# Nanobody design against an Acidianus DUF5751 protein

The target is a DUF5751 domain-containing protein from Acidianus.

Target sequence: MKLLFVIINNLSNKEHLLEIISKFNGYLFPEIVHIPISAFNWSKNCYSLDKITQLLSVRFNRYPVNYVIAISNLDICENVKNTINDKIVLINEKLEDLSNVYNTIKNLS

Starting nanobody, numbered sequentially: QVQLQESGGGLVQAGGSLRLSCAASGSSISGAVVGWYRQAPGKQREFVAISYDGATAYAGSVKGRFTISRDNAKNTVYLQMNSLEPEDTAVYYCNVNSDFDNYWGQGTQVTVSA

This is the structural model for those sequences.
Amino acid sequence: MKLLFVIINNLSNKEHLLEIISKFNGYLFPEIVHIPISAFNWSKNCYSLDKITQLLSVRFNRYPVNYVIAISNLDICENVKNTINDKIVLINEKLEDLSNVYNTIKNLS
Amino acid sequence: QVQLQESGGGLVQAGGSLRLSCAASGSSISGAVVGWYRQAPGKQREFVAISYDGATAYAGSVKGRFTISRDNAKNTVYLQMNSLEPEDTAVYYCNVNSDFDNYWGQGTQVTVSA
């Protein structure tokens, strides 16, 4: 199993997140991607879940990975903790407890 | 366009130390995800260390022995490698990822003899 980790915007709990990523070292695709908030210049109050997912799907559909694990600090319009759509796993840092992120990723296999 | 140049590799005896440098040009590494990866002969490239906005993380096999750091003023990423073991022998690659752009250096060889 290969995982691509994607960091969206500037995460508030960076050290905890990087430690979680390090626990999946045997599964890491050798790249960790950062996407700045400017990549989402079509939003004014909140960011649509469907549009975030579409951007990730288009950008990473050719990556040889089983899952794209995107961890986002964006203010997502839909109040969801995480979603799974095909190979895109979106984790909402604003709502999801990072102590649960490891288990969420582990249960994908 | 960012260009990366690794240096500081070489031959060292087990238990020894090396410091790798990765000088970036063309753009600032401030705010970027920077990291070190390595590839031993016949193996896949593997994660060694990352640094993002003051936070760091390490592969379990190097934790406590290796330290990633950066000097934003010199636009340079470092990897301090202590207590080197023969299993650390690999080509070490610097990686910088910012704004969807992914940059790799050409690599520097580290060889640890028993």

All structures and binding changes here are a model's predictions, not measurements.

## CDR3 and the neighboring loops

N102S shortens the binder's Asn102, a CDR3 residue resting against target Glu31. Under N102S, predicted affinity holds steady. Serine only grazes Glu31, while binder Phe100 picks up target Leu55. The asparagine seems dispensable, but the starting design remains the parent sequence.

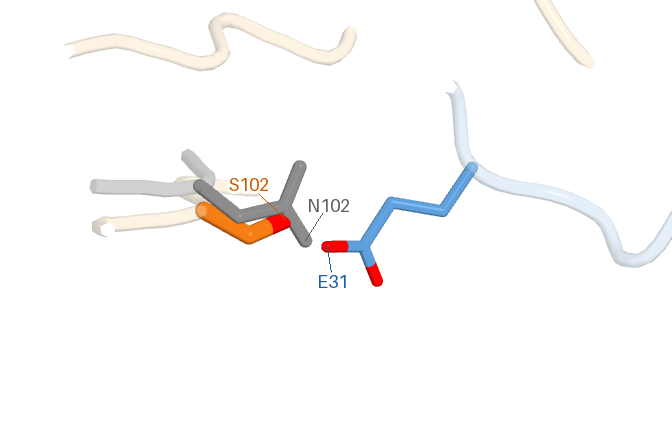
N102S beside target Glu31, with the old side chain gray, the new one orange and target residues blue. Each close-up shows one of several predicted models, with close polar atoms joined by dashes; some don't hold up in repeat predictions, and the text doesn't count them.

A55L, N97Q and N102Q enlarge three binder residues. Ala55 lies against the target helix at Lys14, Glu15 and Leu18, Asn97 touches target Val33 and hydrogen-bonds to the His34 backbone, and Asn102 meets Glu31. The modelled complex is likely looser than with the parent sequence. No reliable binding pose emerges, so crowding is plausible but cannot be traced to one mutation.

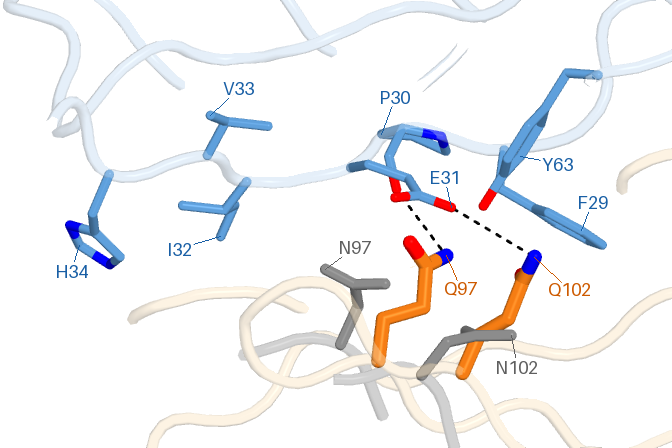
N97Q and N102Q near target Glu31, Val33 and His34.

V33I and I50N alter two binder residues that contact target Ile32, with Ile50 also reaching Leu18. The variant's predicted affinity comes out behind the parent's. Its placement on the target is uncertain. A polar amide may suit this hydrophobic patch poorly, or the larger residue at 33 may not fit.

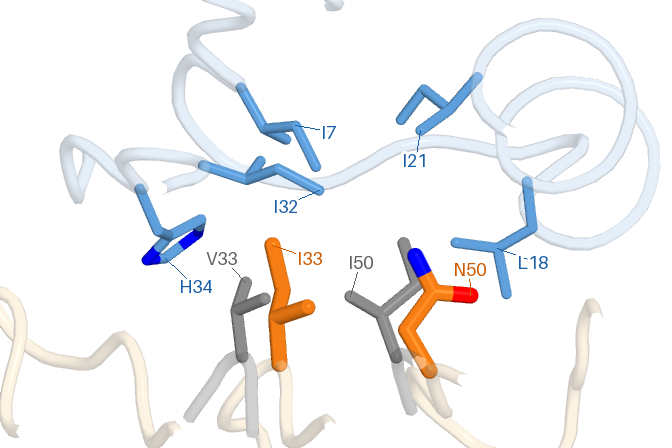
V33I and I50N near target Leu18 and Ile32.

D99A removes the charge from binder Asp99, which sits against target Pro36. Once it is made, the binder is expected to grip about as tightly as the parent does. Alanine keeps the proline contact, suggesting that the carboxylate adds little here. The parent sequence stays.

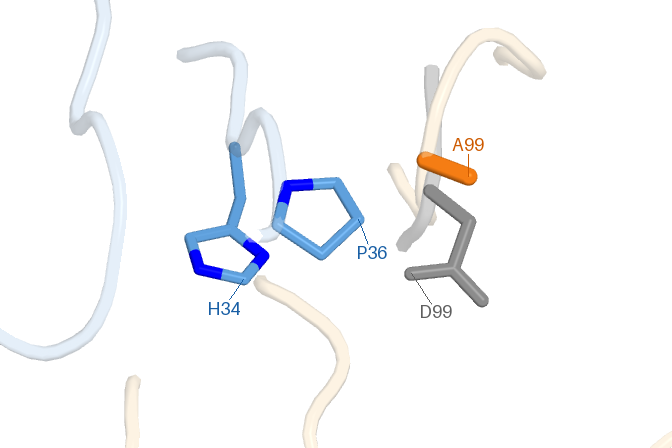
D99A beside target His34 and Pro36.

A57D, F100Y and N102S come together. Binder Ala57 touches target Leu18 and Asn102 touches Glu31, while Phe100 pairs backbones with His34 and nestles against Ile35, Ala39 and Arg59. The result is a predicted loss of affinity, with no dependable pose. Since N102S alone is neutral, suspicion falls on the charge beside Leu18 or the added hydroxyl at 100.

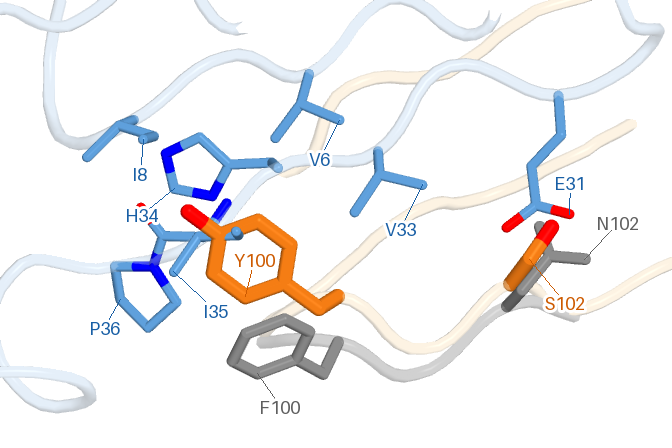
F100Y and N102S, overlaid on the parent's pose, near target Glu31, His34 and Ile35.

Y52E, A55W and N102K replace binder Tyr52, the helix-facing Ala55 and Asn102 beside target Glu31. Tyr52 contacts target Ile7, Lys14 and His34 and hydrogen-bonds to the Asn9 backbone. In silico, this looks like a downgrade. The model finds no convincing pose, perhaps because the aromatic ring is gone or tryptophan crowds the helix.

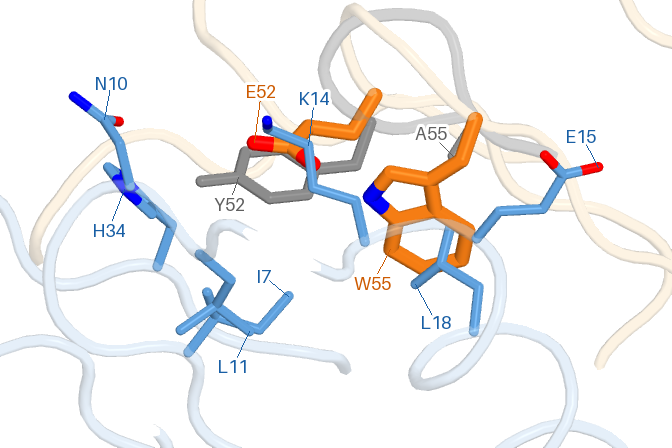
Y52E and A55W, overlaid on the parent's pose, near target Ile7, Lys14, Glu15 and Leu18.

Y52E next appears with F100L, removing both the binder ring near target Ile7 and the one against Ile35, Ala39 and Arg59. Under this pair, predicted affinity goes down. The binding mode is again unresolved. Both variants carrying Glu52 fare poorly, which hints that the tyrosine matters, though neither isolates it.

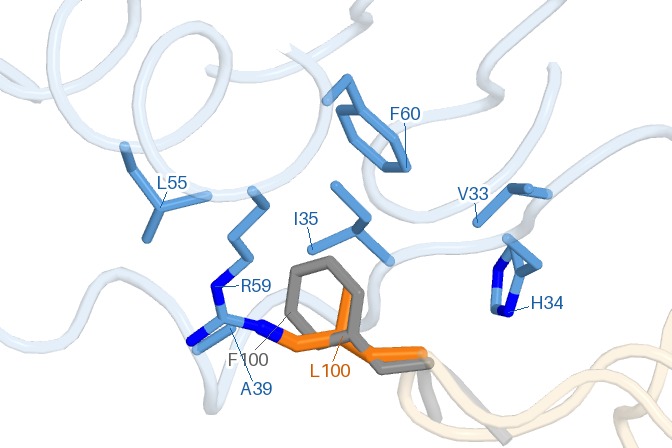
F100L near target Ile35, Ala39 and Arg59.

I50V, D99A and N102S trim three binder residues: Ile50 against target Leu18 and Ile32, Asp99 against Pro36, and Asn102 against Glu31. The modelled complex is likely tighter than with the parent, and this variant becomes the parent sequence. Val50 keeps both hydrophobic partners, Ala99 only brushes the target, and Ser102 now hydrogen-bonds to Glu31. Binder Phe100 also reaches target Leu55. D99A and N102S are each neutral alone, so the gain may come from I50V or from the combination.

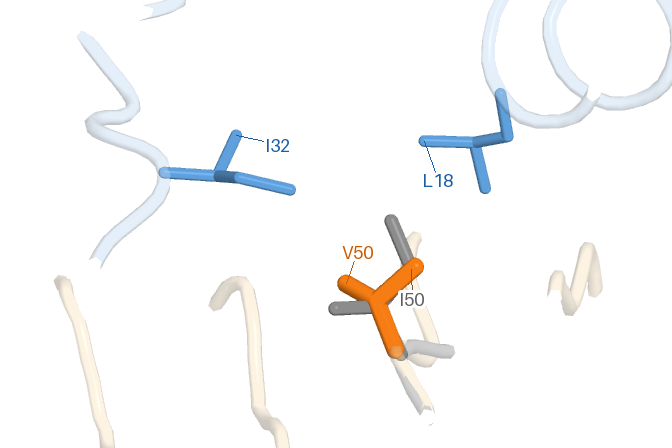
I50V beside target Leu18 and Ile32.

## The edges of CDR1 and CDR2

G31S changes a binder glycine with no stable target contact, and Y58F takes the hydroxyl off a tyrosine that skims target Ser22. The variant's predicted affinity comes out ahead, and both mutations are carried forward. Neither position gains a contact. Elsewhere, binder Tyr52 adds a hydrogen bond to target Asn10, and binder Arg45 leaves Pro30. The contacts do not clearly explain the gain.

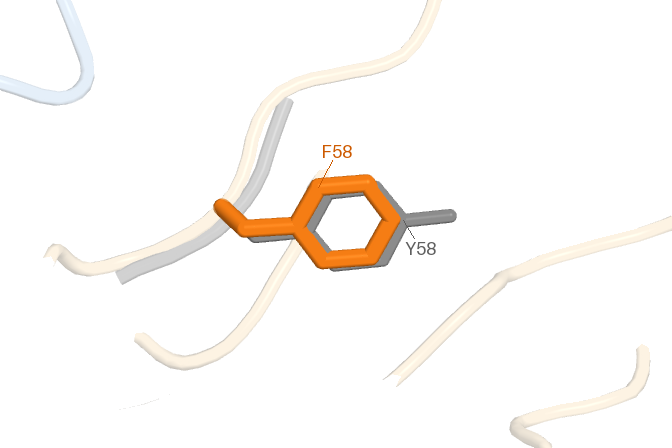
Y58F, with no target residue close enough to be drawn.

F58N and A59L affect binder residues that only brush target Ser22 and Asn25, respectively. With both made, the binder is expected to grip more loosely than the parent does. The new side chains remain peripheral. Binder Phe47 loses target Ser22 and binder Lys63 loses its salt bridge to Glu19, although Tyr37, Arg45 and Tyr52 of the binder gain contacts. A shift away from the target helix may be responsible.

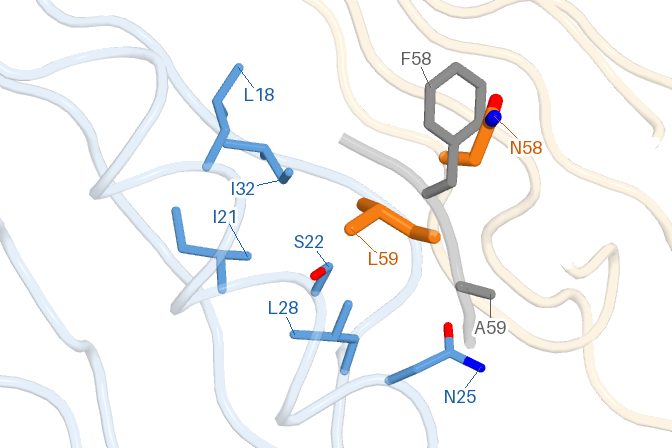
F58N and A59L near target Ser22, Asn25 and Leu28.

## Around the target strand and Arg59

N97S shortens binder Asn97, which now touches target Ile32 and Val33 and hydrogen-bonds to the His34 backbone. The result is a predicted gain in affinity, and the mutation joins the parent sequence. Ser97 hydrogen-bonds to Glu31, keeps Val33 and pairs its backbone with that of His34. Binder Tyr37 gains Glu31 and a hydrogen bond to the Ile32 backbone, and binder Arg45 returns to Pro30, while Tyr52 and Ala99 shed some contacts. The smaller polar residue probably lets CDR3 settle closer to the strand.

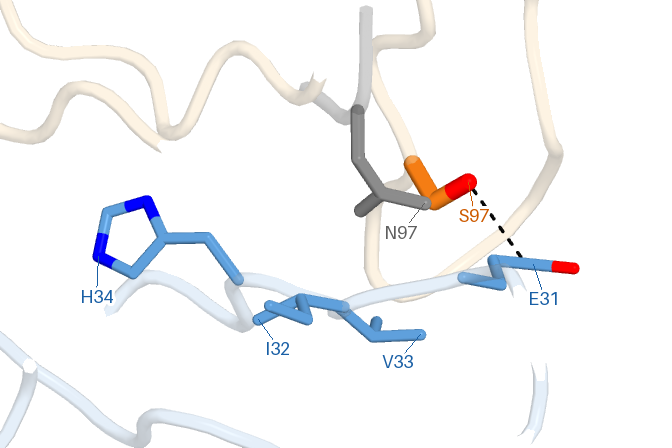
N97S beside target Glu31, Ile32, Val33 and His34.

T56H replaces a binder threonine in faint contact with target Leu18, and S98D replaces a serine whose backbone hydrogen-bonds to target Arg59. In silico, the pair looks like an upgrade, and both are kept. Each position retains its earlier contact. The backbone of binder Asp101 now also bonds to Arg59, and Ser102 bonds to Arg59 and Tyr63, though binder Asp53 loses its salt bridge to target Lys14. Negative charge near the arginine may help organize CDR3, but Asp98 forms no salt bridge and is not tested alone.

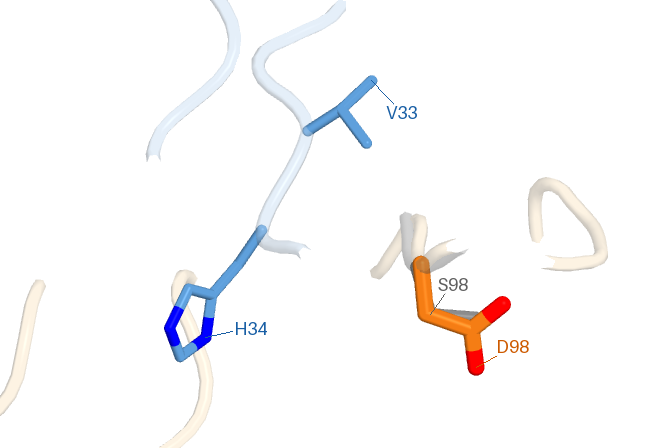
S98D near target Val33 and His34.

## Contacts across the three CDRs

Y52D and F100N exchange two binder aromatics for small polar residues. Tyr52 now lies against target Ile7, Leu11, Lys14 and Leu18 and hydrogen-bonds to the Asn9 and Leu11 backbones, whereas Phe100 merely grazes Arg59. Under these mutations, predicted affinity falls sharply. Asp52 forms a salt bridge with Lys14 but loses the tyrosine's other partners, and Asn100 stays marginal. Binder Val33 also loses target Ile32. As with Glu52, a carboxylate seems a poor substitute for a ring that both packs and hydrogen-bonds.

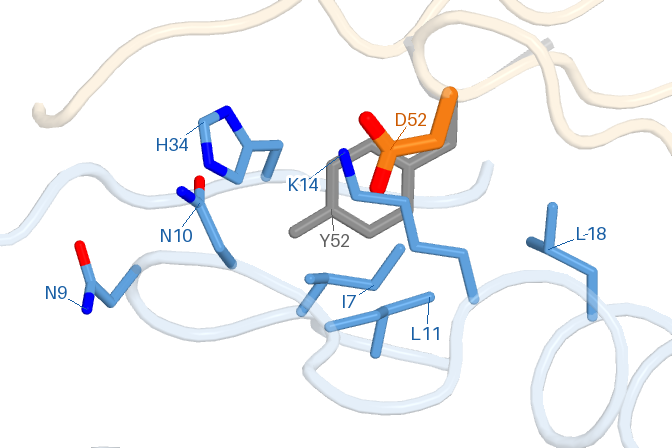
Y52D near target Ile7, Asn9, Leu11, Lys14 and Leu18.

V33T makes binder Val33 polar where it meets target Ile32 and His34, and D101G strips the side chain from Asp101, whose backbone bonds to target Arg59. The modelled complex is likely looser than with the parent. Thr33 makes only faint contact. Gly101 keeps the backbone bond, but binder Ser102 loses Arg59 and Tyr63, even as Asp53 regains its salt bridge. Poorer packing or a more flexible CDR3 could account for this.

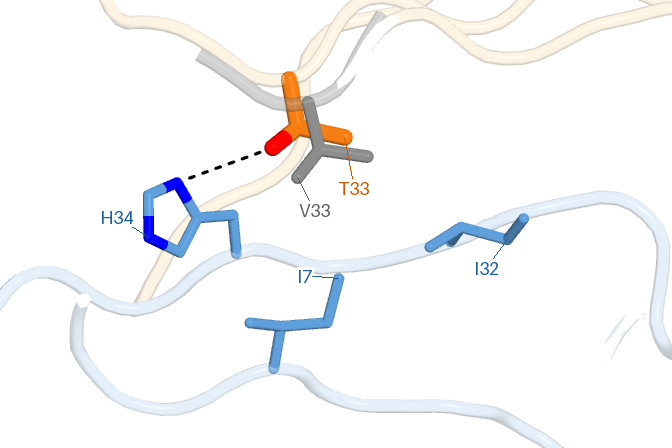
V33T near target Ile7, Ile32 and His34.

A55V enlarges binder Ala55 against target Lys14 and Glu15. A99D restores aspartate where Ala99 now touches target Ile35 and bonds through its backbone to Arg59. The variant's predicted affinity comes out far behind the parent's. Val55 adds Leu18, while Asp99 moves to Pro36 and pairs backbones with His34. Binder Ser97 loses both Glu31 and its own His34 pairing. This suggests that CDR3 slips along the strand, so an exchange that is neutral in the starting design may matter here, though A55V could contribute.

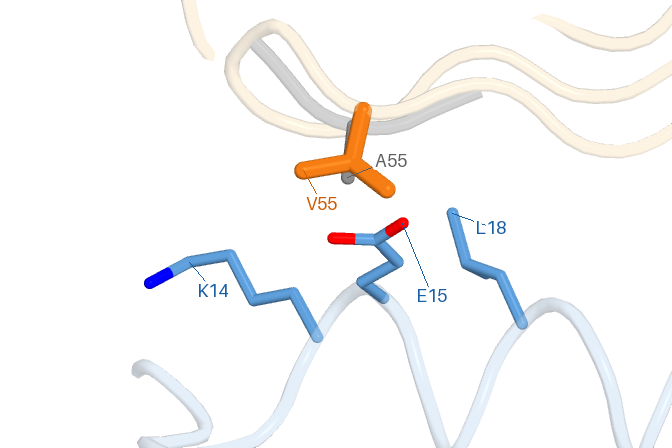
A55V beside target Lys14, Glu15 and Leu18.

S97D places a charge on binder residue 97, where serine hydrogen-bonds to target Glu31, touches Val33 and pairs backbones with His34. Once it is made, the binder is expected to grip far more loosely than the parent does. Asp97 keeps the packing and backbone pairing but brings its carboxylate close to that of Glu31. Binder Asp101 and Ser102 lose their bonds to target Arg59, and Ser102 also loses Tyr63. Charge repulsion probably disturbs the loop, and a restored salt bridge from binder Asp53 to Lys14 does not compensate.

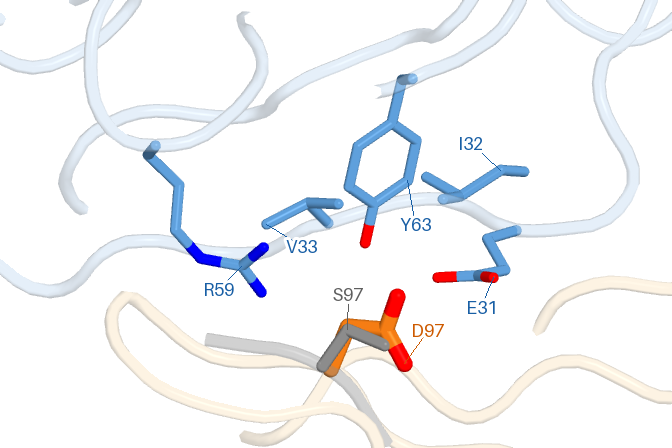
S97D near target Glu31, Val33, Arg59 and Tyr63.

## The whole interface

The best design carries G31S, I50V, T56H, Y58F, N97S, S98D, D99A and N102S. It is predicted to bind far better than the starting nanobody, with a confidently modelled interface.

Final sequence: QVQLQESGGGLVQAGGSLRLSCAASGSSISSAVVGWYRQAPGKQREFVAVSYDGAHAFAGSVKGRFTISRDNAKNTVYLQMNSLEPEDTAVYYCNVSDAFDSYWGQGTQVTVSA

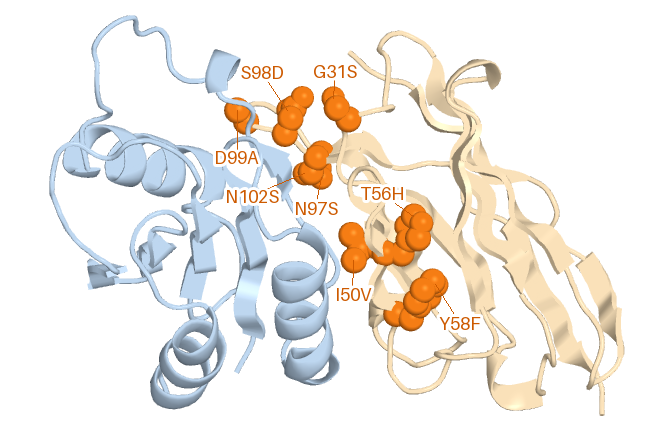
The final complex, with the target pale blue, the binder pale orange and side chains that differ from the start as orange spheres.

The predictions favor a tyrosine at binder position 52, packed among target Ile7, Leu11, Lys14 and Leu18 and hydrogen-bonded to the nearby backbone. Compact hydrophobic residues suit the adjoining surface, with binder Val33 and Val50 on target Ile32, and Ala55 and Ala57 against the helix. The framework's Tyr37, Arg45, Phe47 and Trp104 cover the target loop from Leu28 to Ile32.

In CDR3, the clearest preference is for a small, neutral hydrogen-bond donor at 97, facing target Glu31. The favored loop also has Ala99 against target Ile35, backbone bonds from 98, 99 and 101 to Arg59, and Ser102 linking Glu31, Arg59 and Tyr63.

Above all, the predictions argue against an acidic residue at binder position 97. Less certainly, because these mutations come in groups, they disfavor acids at 52 or 57, aspartate at 99 alongside Ser97, polar residues at 33 or 50, and extra bulk at 55. A salt bridge to target Lys14 appears not to be worth the loss of Tyr52's packing or CDR3's hydrogen bonds.